The starting design was a 64-residue minibinder that laid two helices against an S-adenosylmethionine-dependent methyltransferase. The structures and outcomes described here are predictions from a structural model, plausible but untested by experiment.

Target sequence: MTVENPYFEEVAGGITVGANRDSWDDRAIEVLEQRMDLVQEYAWAIPNEEAIETIAEHAPVVEVGAGAGYWAWCVDQLGARIVATDPEPPRMDTYTDIITKTATEAIECAREIFVDGYTLFVCWPPYDDPMAADAVDAFEGDTLIYVGQGRCGCTADERLHRLLYEDWELTETVAIPTYLGFNDRLEVWSR

Starting binder: GIRLSREERRKKLRAFLLAMRRIYNSAKKIQRDSGAVSQEFIEALNRELMRKAIQYIRFLNKLA

Here is the predicted structure of the unmutated complex.
Amino acid sequence: MTVENPYFEEVAGGITVGANRDSWDDRAIEVLEQRMDLVQEYAWAIPNEEAIETIAEHAPVVEVGAGAGYWAWCVDQLGARIVATDPEPPRMDTYTDIITKTATEAIECAREIFVDGYTLFVCWPPYDDPMAADAVDAFEGDTLIYVGQGRCGCTADERLHRLLYEDWELTETVAIPTYLGFNDRLEVWSR
Amino acid sequence: GIRLSREERRKKLRAFLLAMRRIYNSAKKIQRDSGAVSQEFIEALNRELMRKAIQYIRFLNKLA
Repeated sequence: MTVENPYFEEVAGGITVGANRDSWDDRAIEVLEQRMDLVQEYAWAIPNEEAIETIAEHAPVVEVGAGAGYWAWCVDQLGARIVATDPEPPRMDTYTDIITKTATEAIECAREIFVDGYTLFVCWPPYDDPMAADAVDAFEGDTLIYVGQGRCGCTADERLHRLLYEDWELTETVAIPTYLGFNDRLEVWSR
Repeated sequence: GIRLSREERRKKLRAFLLAMRRIYNSAKKIQRDSGAVSQEFIEALNRELMRKAIQYIRFLNKLA
């Protein structure tokens, strides 16, 4: 099954998946220069086929902080049930329908919609911002998918990383494309 | 304080990244030509250069 992923196509040749990049070629530099424009158009993290498939396998999925909904749009193309939410979605076109709700509002609503449970998905939550930790605290389910960096990285706050380390078990990791110098990955956490 | 346009920030970022590339390529040349530099050192150097690039991106974004 083929997923349209124009973000991945646009950055092709300038990103690395899973391995340390040992080349400072012109394409990698060009793509990194454009990063601020690309993240505004698409998303902060770059999905690939394996990451999209992994999220779909854990459907139904509720994404909080979905932005323009790029990741949810990719996952929806596989026919998986995914709901994208954001407290301040873009005013212009989005990749999929975005429900305007805070993370805790989305979790409360999702509890009533997905009576048999759902997976919580958080992609590249802002550095030192409590949104992801608040969402995980409110979430009553047993499966979380987190795309971002580890405890000393650029995503989420210290409280989220402590919650995951202390109360959850890392059960799966998936390498995703990264800009030169970045080390994002997809993590599946269970409890 | 100082503010830079998006075009000015991209130009500065490119110049910085090219400088990092020159440092990396110089170390690789020494390794190739003499073997005096271990592969472990090359990998550690590259990680540090990439970390500095990310730090510089954050610095430039503060000047937006």

On the binder's first helix, Arg6, Arg10, Arg14 and Arg21 formed salt bridges with an acidic stretch of the target comprising Asp26, Glu33 and Asp37. Residues from both helices surrounded the target's Trp24, and the second helix also reached its Cys154 and Phe182. Every replacement below was made in the binder.

The first variant changed arginine 6, a salt-bridge partner of the target's Asp37, to leucine. Predicted binding was essentially unchanged, and the starting design stayed. Leu6 rested against the target's Met36, so a nonpolar contact may have offset the lost charge pair.

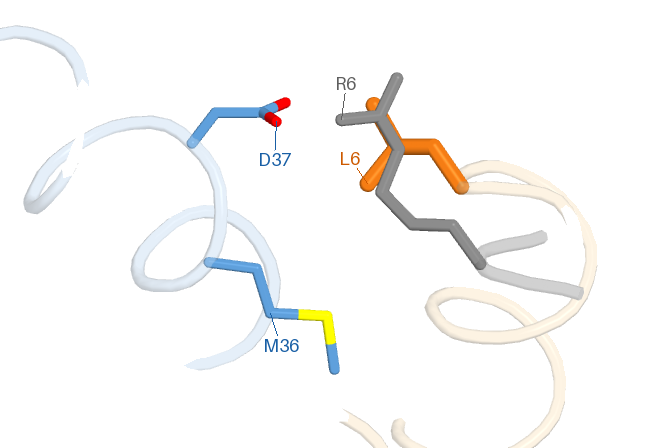
Arginine 6 to leucine near the target's Met36 and Asp37, with the old side chain gray, the new one orange and target residues blue. Throughout, dashed lines are the polar contacts of just the one model drawn; the text goes by what most predictions agree on, which may be fewer bonds.

Arginine 14, which lay against the target's Glu33 and paired with its charge, was changed to histidine. This variant was expected to bind about equally well and was not kept. His14 still touched Glu33, with a hydrogen bond apparently standing in for the salt bridge.

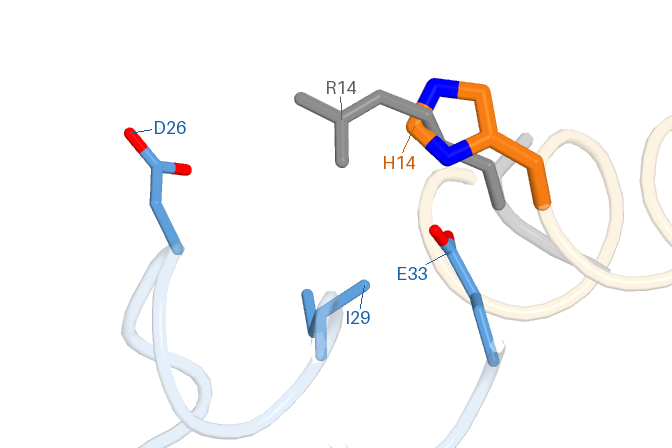
Arginine 14 to histidine, with the target's Asp26, Ile29 and Glu33.

Next, leucine 17 to asparagine was combined with methionine 20 to tyrosine. Leu17 had contacted the target's Ile29 and Leu32, and Met20 its Trp24. The pair was predicted to diminish binding, and no reliable placement emerged. A polar amide among nonpolar residues or a bulky ring beside Trp24 could have been responsible.

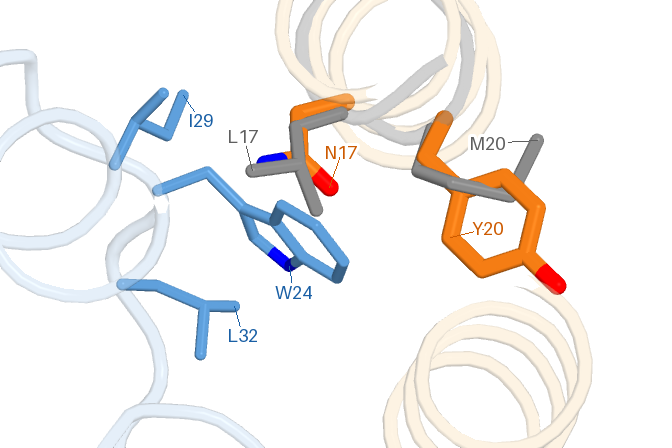
Leucine 17 to asparagine and methionine 20 to tyrosine, overlaid on the earlier pose with the target's Trp24, Ile29 and Leu32.

Another variant changed arginine 10 to glutamate and isoleucine 57 to leucine. Arg10 had engaged the target's Asp37, Gln34 and Glu33 backbone, while Ile57 touched its Leu32. The result was expected to be a weaker binder, with an uncertain position. Repulsion between Glu10 and Asp37 was plausible, although Leu57 may have contributed.

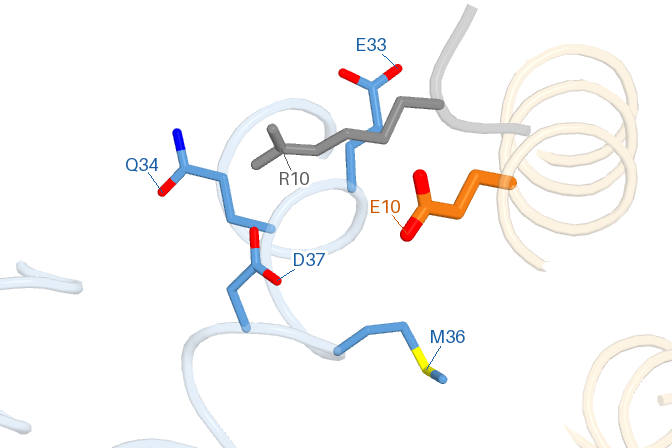
Arginine 10 to glutamate, with the target's Glu33, Gln34, Met36 and Asp37.

Isoleucine 54, which sat against the target's Gly181 and Phe182, became tryptophan. Predicted binding held steady, and the starting design remained in place. The larger ring only grazed the target's Arg35 and Phe182, suggesting that its extra surface went unused.

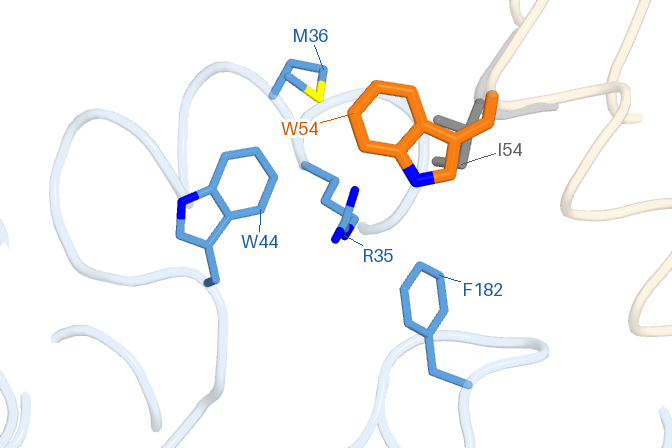
Isoleucine 54 to tryptophan, with the old binder overlaid on the new pose beside the target's Arg35, Met36, Trp44 and Phe182.

Asparagine 46 to glutamine came with methionine 50 to histidine. Asn46 had hydrogen-bonded to the target's Trp24 and Arg21 backbone, and Met50 had nestled against its Trp24, Leu180 and Gly181. Together they were predicted to diminish binding and left the arrangement unresolved. The longer amide may have missed its partners, or histidine may have fitted poorly in a nonpolar spot.

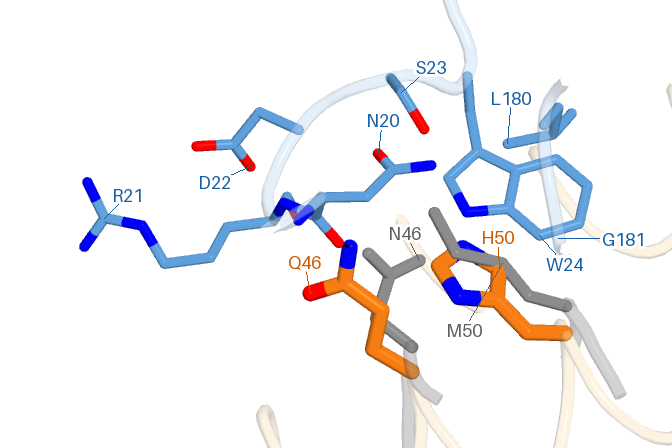
Asparagine 46 to glutamine and methionine 50 to histidine, with the target's Asn20 through Trp24, Leu180 and Gly181.

Leucine 49, another neighbor of the target's Trp24, was changed to tyrosine. A weaker binder was expected. The model could not place it with confidence, perhaps because the larger ring crowded Trp24.

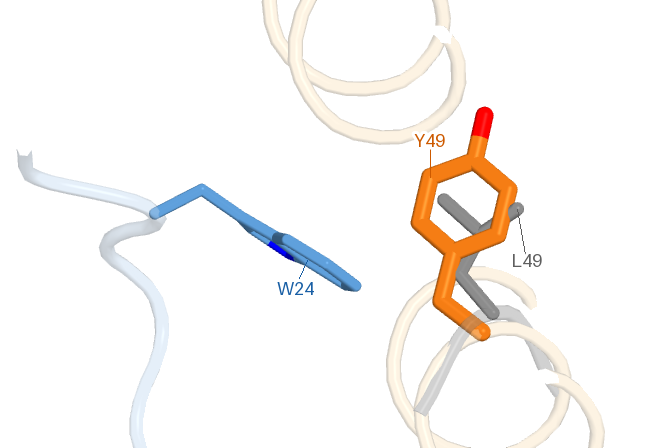
Leucine 49 to tyrosine, overlaid on the earlier pose with the target's Trp24.

Arginine 6 to tyrosine and methionine 20 to threonine altered residues that had met the target's Asp37 and Trp24, respectively. The combination was predicted to diminish binding and gave no dependable structure. Since position 6 had tolerated leucine, the short Thr20 was a reasonable suspect, but neither replacement was tried alone.

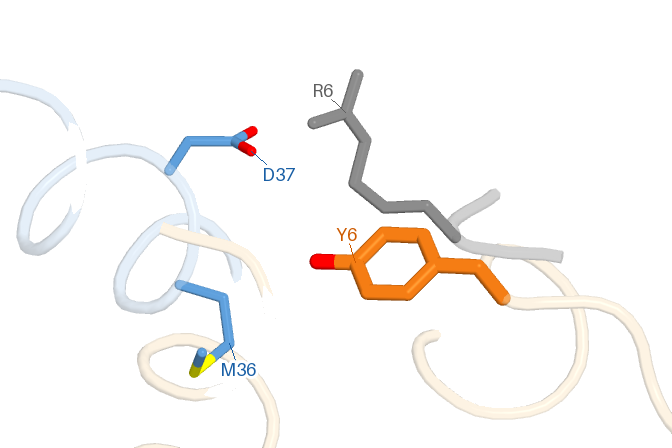
Arginine 6 to tyrosine, overlaid on the earlier pose with the target's Met36 and Asp37.

Arginine 10, in contact with the target's Glu33, Gln34 and Asp37, was then changed to lysine. This was predicted to boost binding, and the variant became the best design so far. Lys10 kept the Asp37 salt bridge and leaned on the target's Met36, although the binder's Arg58 lost touch with the target's Cys154. Lysine probably suited the spot by pairing a positive tip with a flexible hydrocarbon stem.

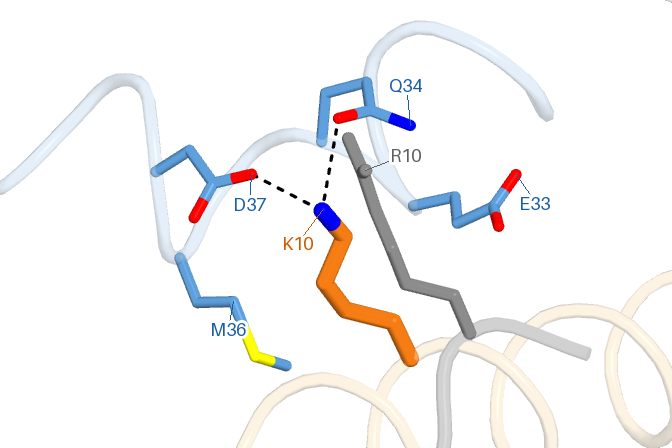
Arginine 10 to lysine, with the target's Glu33, Gln34, Met36 and Asp37.

On that background, aspartate 33 became glutamate and glutamate 43 became aspartate. Neither had touched the target consistently. The variant was expected to be a stronger binder, and both replacements were carried forward. The new residues also made no lasting contact, so the interface offered no explanation.

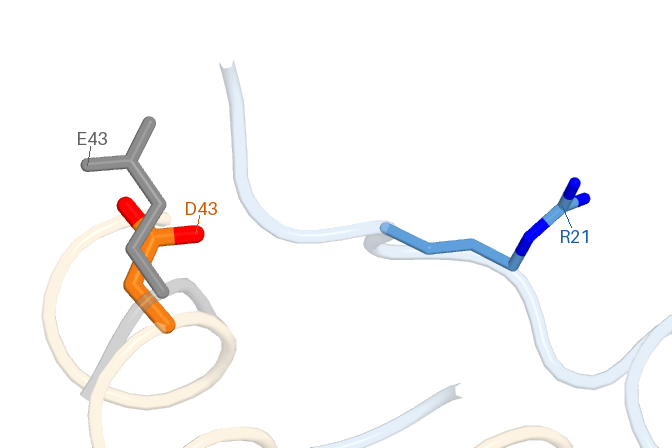
Glutamate 43 to aspartate, with the target's Arg21.

Arginine 6 to glutamate was then paired with tyrosine 24 to asparagine. Arg6 now touched the target's Met36 as well as Asp37, while the binder's Tyr24 met the target's Trp24 and hydrogen-bonded to its Asp22 backbone. The pair was predicted to diminish binding sharply, with no trustworthy placement. Both an acid facing Asp37 and the loss of an aromatic ring could have hurt.

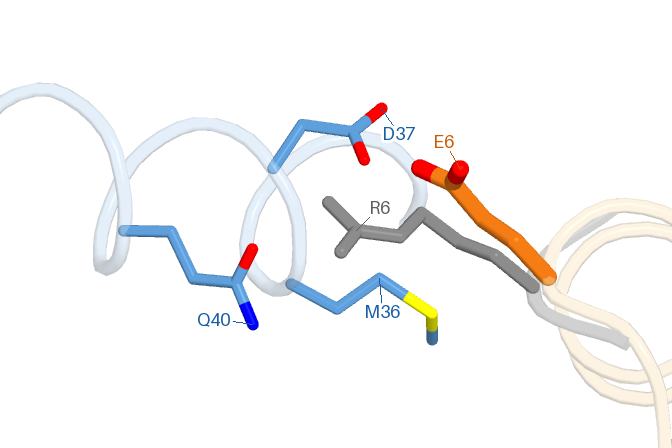
Arginine 6 to glutamate, overlaid on the earlier pose with the target's Met36, Asp37 and Gln40.

Leucine 17 to valine and leucine 49 to glutamate replaced side chains resting on the target's Ile29 and Leu32 and on its Trp24, respectively. This was expected to be a much weaker binder, and its position was unclear. Valine may have been too short, and burying a charge beside Trp24 would likely be costly.

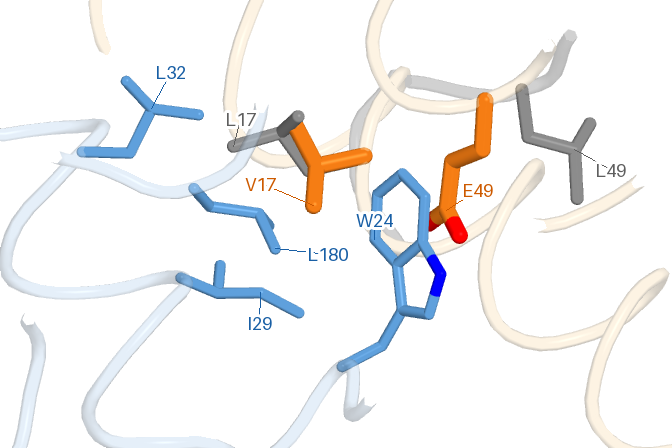
Leucine 17 to valine and leucine 49 to glutamate, overlaid on the earlier pose with the target's Trp24, Ile29, Leu32 and Leu180.

Glutamate 48, which had no persistent target contact, was changed to phenylalanine. The replacement was predicted to boost binding greatly and was kept. Phe48 made no steady contact either, but the binder shifted. Its Leu13 reached the target's Met36, Leu17 reached Trp24, and Asn46 hydrogen-bonded to Ser23. Meanwhile, the binder's Tyr24 lost its bond to the target's Asp22, and Met50 left Leu180 and Gly181. The benefit seemed indirect, and the contacts did not show what caused the shift.

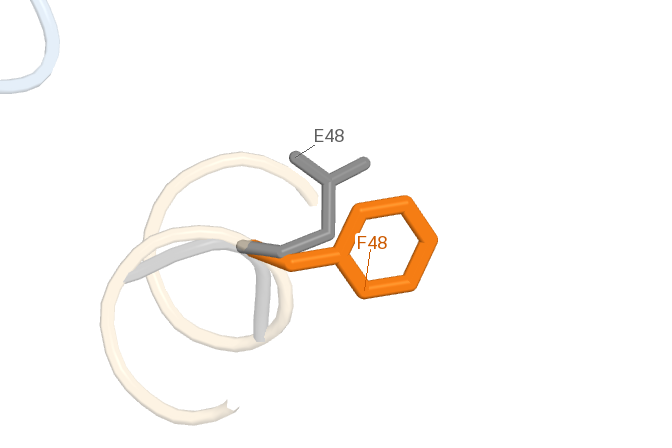
Glutamate 48 to phenylalanine, with the old binder overlaid on the new pose and no target residue near enough to draw.

Leucine 60, which lay against the target's Met36 in this arrangement, was changed to serine. A far weaker binder than the best design so far was expected. Ser60 made no stable contact, and the binder's Asn46, Met50 and Arg51 lost their links to the target's Ser23, Cys154 and Arg151, respectively. The leucine had probably helped seat the whole second helix.

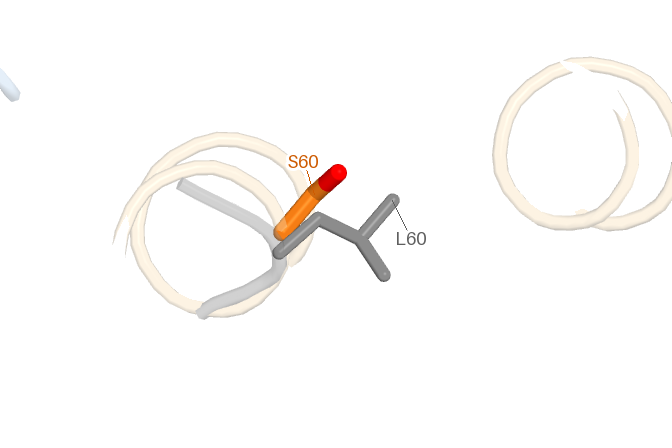
Leucine 60 to serine, with the old binder overlaid on the new pose and no target residue near enough to draw.

Leucine 60, the neighbor of the target's Met36, was also changed to histidine. This was predicted to diminish binding severely, and the complex could not be modelled reliably. With both a small and a larger polar residue faring poorly, the position appeared to need nonpolar character.

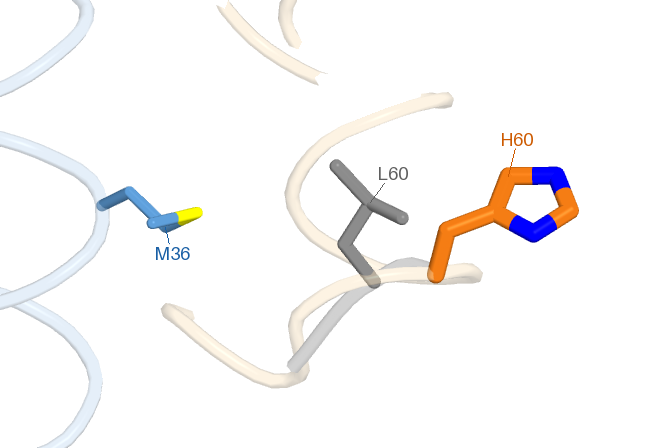
Leucine 60 to histidine, overlaid on the earlier pose with the target's Met36.

The best design overall carried arginine 10 to lysine, aspartate 33 to glutamate, glutamate 43 to aspartate and glutamate 48 to phenylalanine. It was expected to be a far stronger binder than the start, with a confidently modelled interface.

Final binder: GIRLSREERKKKLRAFLLAMRRIYNSAKKIQRESGAVSQEFIDALNRFLMRKAIQYIRFLNKLA

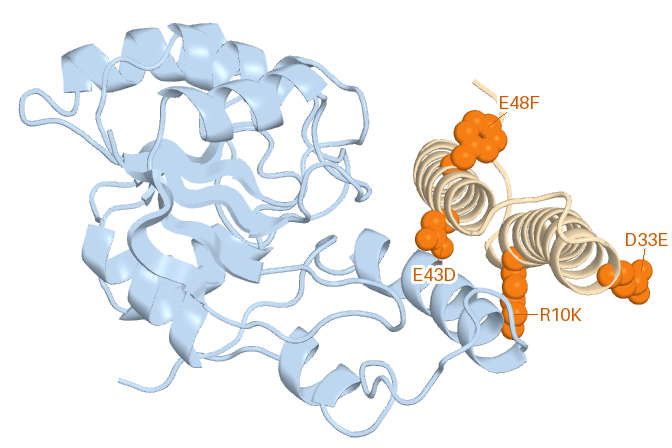
The final complex, with the target pale blue, the binder pale orange and side chains differing from the start as orange spheres.

Overall, the predictions favored a nonpolar core bordered by positive charge. The binder's Leu17, Met20, Tyr24, Leu49 and Met50 enclosed the target's Trp24, with Asn46 adding a hydrogen bond. Its Leu13, Ile57, Leu60 and Lys10 covered the target's Met36, Lys10 no longer bridging to Asp37. Its Arg6, Arg14 and Arg21 paired with the target's Asp37, Glu33 and Asp26, though leucine at 6 and histidine at 14 were tolerated earlier. Along the second helix, Arg51, Ile54 and Arg58 met the target's surface around Trp44, Tyr127 and Cys154. Phenylalanine was favored at 48 despite lying outside the interface.

The clearest things to avoid were polar residues at binder position 60 and tyrosine at 49. Paired replacements also argued, less firmly, against acids facing the target's Asp37 and against shorter or more polar side chains around its Trp24, Ile29 and Leu32.